Client: The target is THAP domain-containing protein 1 from Acanthomorphata: MAQSKRKCYCSVPSCSNNKQKFPYLSFHKFPVDAEKRARWVRAIKREGPSFKILRGSTFVCSRHFAPDDVYTTASGRNRIRQGAVPSGFHWNDWGKGKG

The starting nanobody, numbered sequentially like the target, is: QVQLQESGGGLVQAGGSLTLSCAVSGLTDDNYENGWFRQAPGKEREFVAAIEVIGGPTYYTDSVKGRFTISRDNAKNTVFLQMNSLKPEDTAVYYCAARTILPLPTGAVRPLNSYWGQGTQVTVSS

The predicted pose of the binder on its target:
């Protein structure tokens, strides 16, 4: 069976992760619910008229979710829990430890 | 004891280039990210660029994309920031950072500890 070419690019500013380069990452569609979807848009700082969400092509990669928000199903798929919002970004999550 | 030592800062004219280096010592070859942050006078420290040691993903703030390149020499435990086409707005103290992480099978990461260098001044004159 030919491997499906899936063009999953992360929508987070500053992030250029995609499924081909980093197949160990999972890529998650924006929620169907408009209020939850708006929370994701705000969280990733993509508010504005130029950002368009297309369910077949607009994703956020697993790198940007809290560890407890992503789980692996029995079939090996990675999923996000209901209600999860992306929260881990290079602009906000460095400095949690001490050095 | 983890230490990060920046070098390569200085004064450069607009349009010029500089390379910042950061030697990392005392940190094992566990999973971590290296990053560069900068702080201009009167402003908050802001993210510039990062590289994950495993796999090599890179991240850049929008204002430096296409001009700055982060890279690592794993044998020397040294991270670099190549800064091209410098602008006066790039003037800041640049801080090297490292953050240990626990990568999870899900592709998420659990941040563990963060470490910071003392900073190196970059001044871009017009």
């Amino acid at each position: 069976m030919a491997q499906s070419k899936r063009k999953c690019y992360c929508s987070v500013p500053s992030c250029s992760n995609n499924k081909q380069k980093f197949p160990y990452l999972s890529f998650h569609k924006f929620p169907v619910d408009a209020e939850k979807r708006a929370r994701w848009v705000r969280a990733i700082k993509r508010e504005g008229p130029s950002f368009k969400i297309l369910r077949g092509s607009t994703f956020v990669c697993s790198r940007h979710f809290a560890p407890d928000d992503v789980y692996t199903t029995a079939s090996g798929r990675n999923r996000i829990r209901q209600g999860a919002v992306p929260s881990g970004f290079h602009w906000n999550d460095w400095g949690k430890g001490k050095g | 004891q983890v230490q990060l030592q920046e070098s390569g800062g200085g004064l450069v004219q607009a349009g010029g280039s500089l390379t910042l280096s950061c030697a990392v010592s005392g940190l094992t070859d566990d999973n971590y990210e290296n990053g560069w942050f900068r702080q201009a006078p009167g402003k908050e420290r802001e993210f510039v660029a990062a590289i994950e040691v495993i796999g090599g993903p890179t991240y850049y703030t929008d204002s430096v994309k296409g001009r700055f390149t982060i890279s690592r020499d794993n044998a020397k435990n040294t991270v670099f920031l190549q800064m091209n086409s410098l602008k006066p707005e790039d003037t800041a103290v640049y801080y090297c950072a490292a953050r240990t992480i626990l990568p999870l099978p899900t592709g998420a990461v659990r941040p563990l500890n963060s470490y910071w260098g003392q900073g190196t001044q970059v001044t871009v004159s017009s």

Consultant: Every structure and binding effect here is computed rather than measured.

Client: What is the verdict on E52M/Y59K in the nanobody?

Consultant: Strongly detrimental, by prediction. In CDR2, E52 forms a salt bridge with target R63, while Y59 rests against target C15, N17 and H90 and hydrogen-bonds to N17. The variant has no reliable pose. Losing either the charge pair or the ring could explain that.

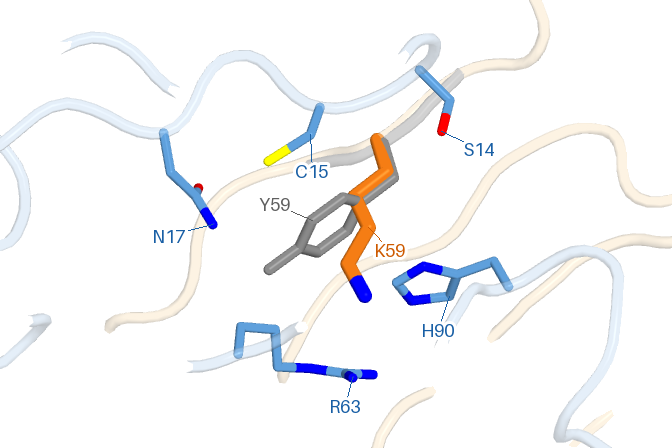
Y59K overlaid on the earlier pose near target C15, N17 and H90, with the old side chain gray, the new one orange and target residues blue. These views use one predicted model apiece and draw its polar contacts as dashes; the description keeps to bonds found in a majority of the models.

Client: Is G107K going to bind worse?

Consultant: Yes, far worse in the prediction. This CDR3 glycine grazes target Y24, L25, S62 and R63, and with lysine no convincing complex emerges. A long, positive side chain probably lacks room there and may repel R63.

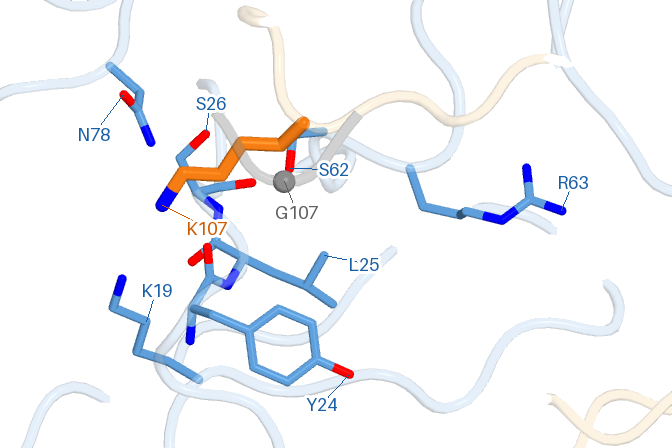
G107K overlaid on the earlier pose near target Y24, L25, S62 and R63.

Client: Does N34I lose or gain affinity?

Consultant: It is predicted to lose a great deal. N34 in CDR1 only brushes target W94, so its contacts do not explain why the variant's pose is uncertain. It may help shape the binder's loop.

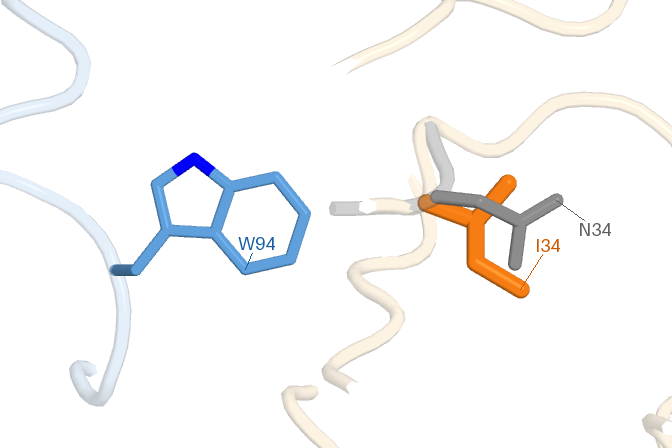
N34I overlaid on the earlier pose near target W94.

Client: Your verdict on T58I/L104T?

Consultant: Predicted to be beneficial, making this the best design so far. In CDR2, T58 skims target S14 and S16, and isoleucine skims only S16. In CDR3, position 104 lies against target P67 before and after, and binder A108 now joins it. That added packing may help, but neither substitution can take the credit alone.

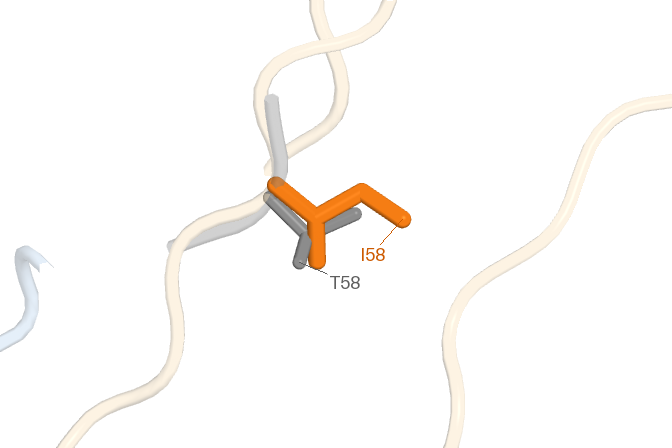
T58I, with no target residue close enough to be drawn.

Client: Will adding I58L make binding worse?

Consultant: No, the model has it binding better, so leucine is carried forward with T104. The glancing contact with target S16 becomes a hydrogen bond between the two backbones. Leucine branches farther from the main chain than isoleucine, which may let the backbone settle closer.

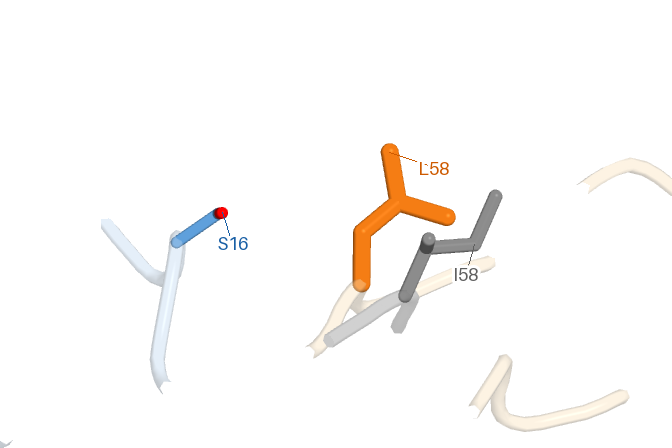
I58L beside target S16.

Client: Does N34D/Y59R lose or gain against the best design so far?

Consultant: It loses heavily in computed affinity, leaving no dependable pose. N34 has just its faint contact with target W94, whereas Y59 covers target S14, C15, N17 and H90 and hydrogen-bonds to N17. Losing the ring is a plausible cause, though the new charge at 34 could also matter.

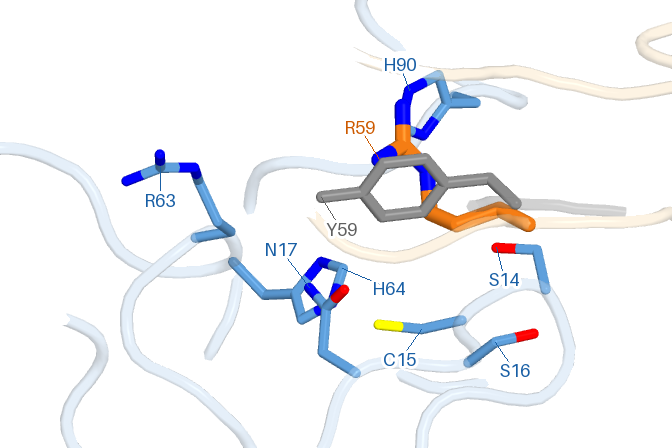
Y59R overlaid on the earlier pose near target S14, C15, N17 and H90.

Client: And the verdict on E33A?

Consultant: Very detrimental, as modelled. E33 in CDR1 hydrogen-bonds to target H90 and presses against both H90 and W94. Alanine has neither the carboxylate nor the reach, which probably explains why the variant cannot be placed with confidence.

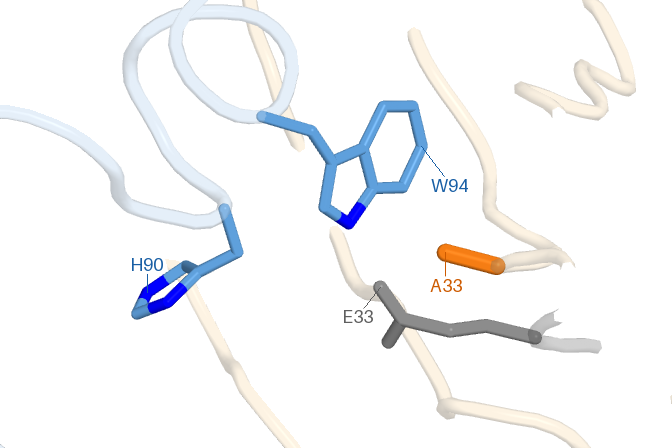
E33A beside target H90 and W94.

Client: Is Y59S going to bind worse?

Consultant: Yes, it is expected to bind much worse, and its pose is unresolved. Serine keeps a hydroxyl, but is presumably too short to reach target N17 as tyrosine does, or to cover S14, C15 and H90. This design shows that position 59 is sensitive by itself.

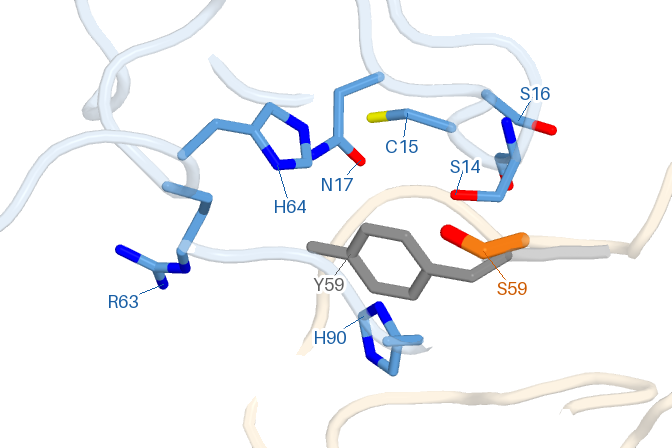
Y59S overlaid on the earlier pose near target S14, C15, N17 and H90.

Client: Does A98L lose or gain affinity?

Consultant: Neither, to judge by the prediction, so alanine stays. At the base of CDR3, both residues make only marginal contact with target W94. The extra hydrophobic bulk apparently finds nothing more to grip.

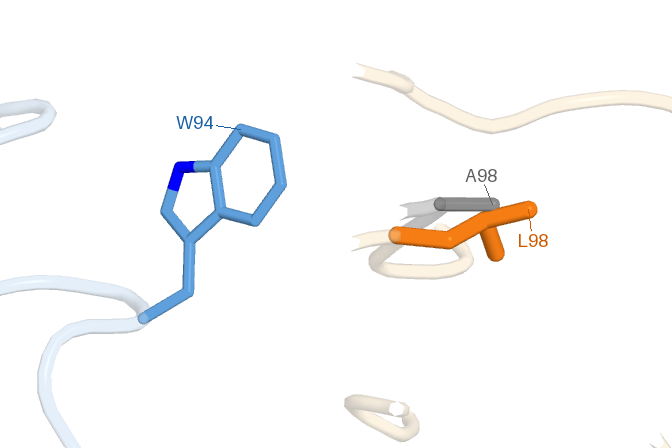
A98L beside target W94.

Client: What is the verdict on G35F?

Consultant: Severely detrimental, computationally. G35 in CDR1 lies at the edge of target W94, and the phenylalanine variant has no trustworthy pose. Binder F37, A97 and W116 help enclose W94, so another ring may fill the space that the tryptophan needs.

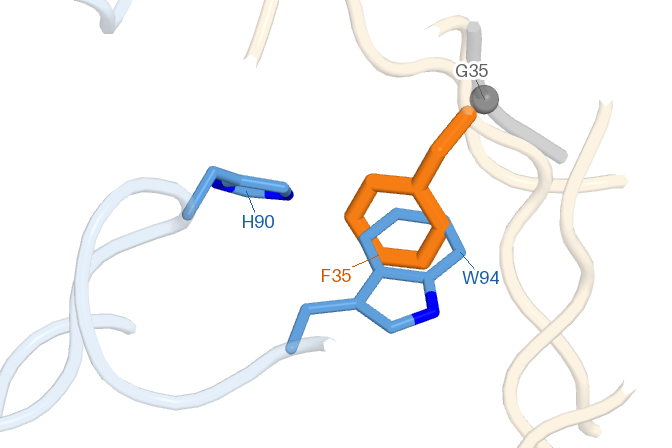
G35F overlaid on the earlier pose near target H90 and W94.

Client: Will T104Y bind worse?

Consultant: No, better by prediction, and it joins L58 in the best design so far. Tyrosine takes over threonine's contact with target P67, while binder A108 loses its own. Aromatic rings often stack well on proline, so a broader face against P67 may account for the gain.

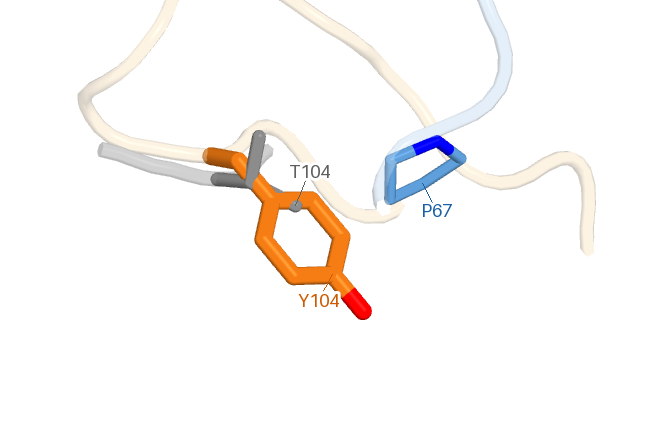
T104Y beside target P67.

Client: Does Y59R by itself lose or gain affinity?

Consultant: The predicted loss is large. Arginine touches and hydrogen-bonds to target H90, but gives up tyrosine's contacts with S14, C15 and N17. Binder L58 loses its backbone bond to S16, and E33 trades H90 for a salt bridge with target R63. Binder A108 regains P67, while binder R99 comes close to the similarly charged R63. I infer that the tyrosine holds a wider network in place.

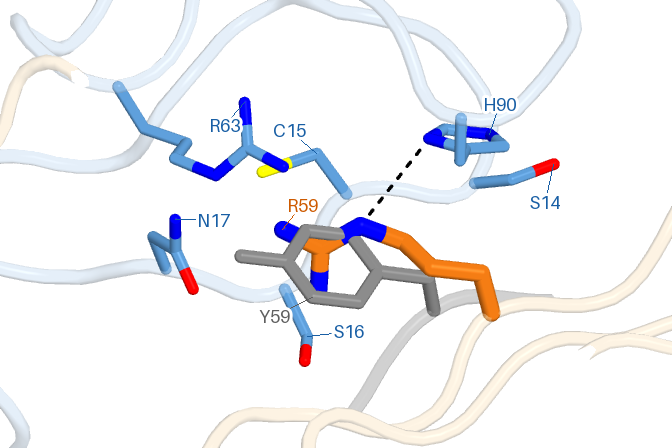
Y59R beside target S14, C15, N17 and H90.

Client: Your verdict on T106I?

Consultant: Predicted to be highly detrimental, with no credible pose. T106 in CDR3 nestles against target V70, Y71 and N78, with backbone-mediated hydrogen bonds to S26, S62 and N78. Isoleucine replaces a hydroxyl with a larger nonpolar group, which may push the loop out of this snug, partly polar site.

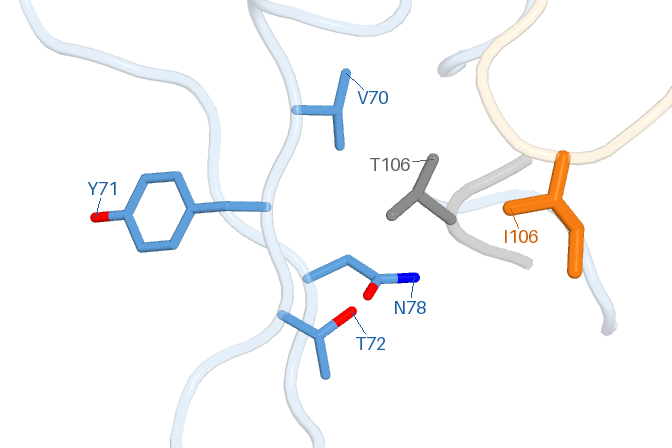
T106I overlaid on the earlier pose near target V70, Y71 and N78.

Client: Is R99Q going to bind worse?

Consultant: Yes, the computed binding is far worse. R99 in CDR3 pairs with the negative charge of target D93 and lies along W94. Glutamine is shorter and neutral, so losing the salt bridge may be why no firm pose remains.

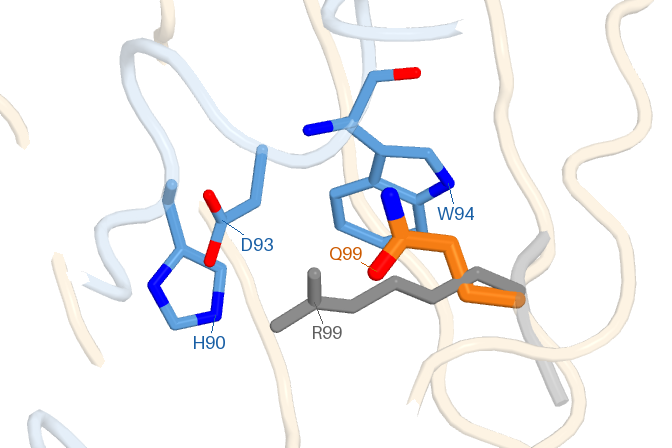
R99Q overlaid on the earlier pose near target D93 and W94.

Client: Does E52S/V109H lose or gain affinity?

Consultant: It is expected to lose substantially. Both residues engage target R63, E52 through its charge and V109 in CDR3 through packing. Serine removes the charge and histidine brings a bulkier, polar ring. The resulting pose is unreliable, and either substitution could be responsible.

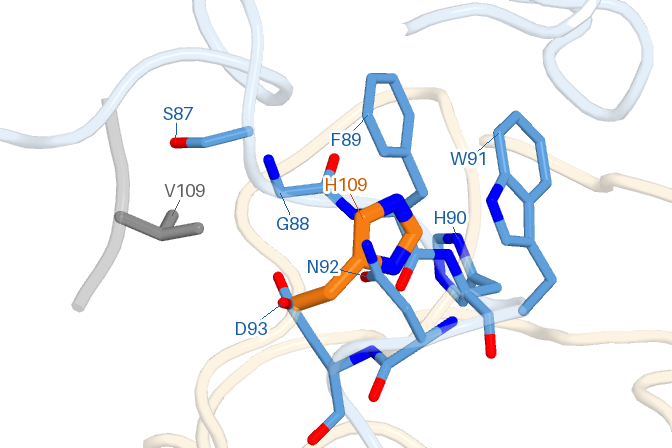
V109H overlaid on the earlier pose near target F89, H90 and W91.

Client: What is the verdict on P57Y?

Consultant: Sharply detrimental in the model. P57 in CDR2 sits against target F22, and the tyrosine variant yields no clear binding mode. Proline probably both stiffens the loop and offers a compact surface to that ring, whereas tyrosine is larger and frees the backbone.

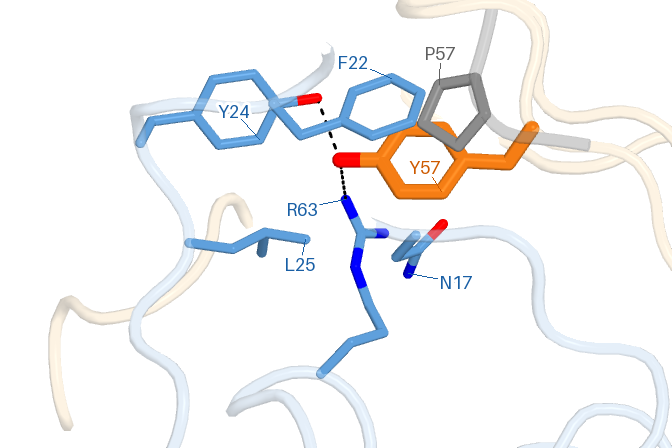
P57Y beside target F22, Y24 and L25.

Client: Which design is best overall?

Consultant: The one carrying T58L/L104Y relative to the start. It is predicted to bind far better than the starting nanobody, with a confidently modelled interface: QVQLQESGGGLVQAGGSLTLSCAVSGLTDDNYENGWFRQAPGKEREFVAAIEVIGGPLYYTDSVKGRFTISRDNAKNTVFLQMNSLKPEDTAVYYCAARTILPYPTGAVRPLNSYWGQGTQVTVSS

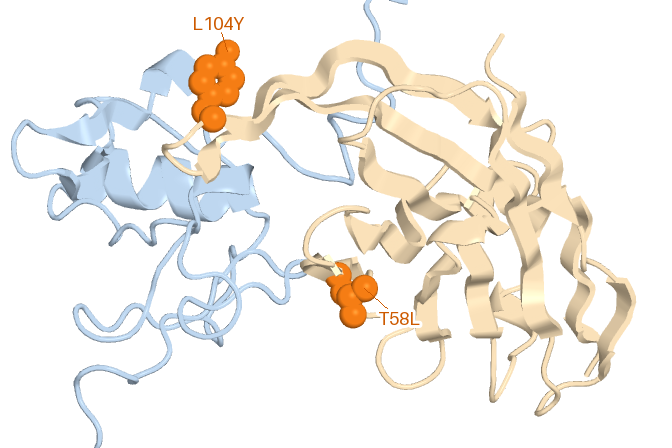
The final complex, with the target pale blue, the binder pale orange and side chains that differ from the start as orange spheres.

Client: What does this target want from a binder?

Consultant: The predictions favor keeping the surroundings of target H90, D93 and W94 intact: glutamate at binder 33 to hydrogen-bond, arginine at 99 for the salt bridge, and F37, F47 and W116 for aromatic packing. Along target S14 to N17, they favor tyrosine at 59 and leucine at 58, with backbone hydrogen bonds from 58 and 60. Target F22 suits proline at 57.

In CDR3, they favor tyrosine at 104 against P67, a small polar threonine at 106 beside V70, Y71 and N78, and glycine at 107, which makes backbone-mediated bonds with S62 and R63 in the final model. Acidic E52 and compact V109 appear to suit R63, though neither is changed alone.

They argue against bulky replacements for G35, G107 or P57, isoleucine at 34 or 106, serine or arginine at 59, and removing the charged side chains at 33 and 99.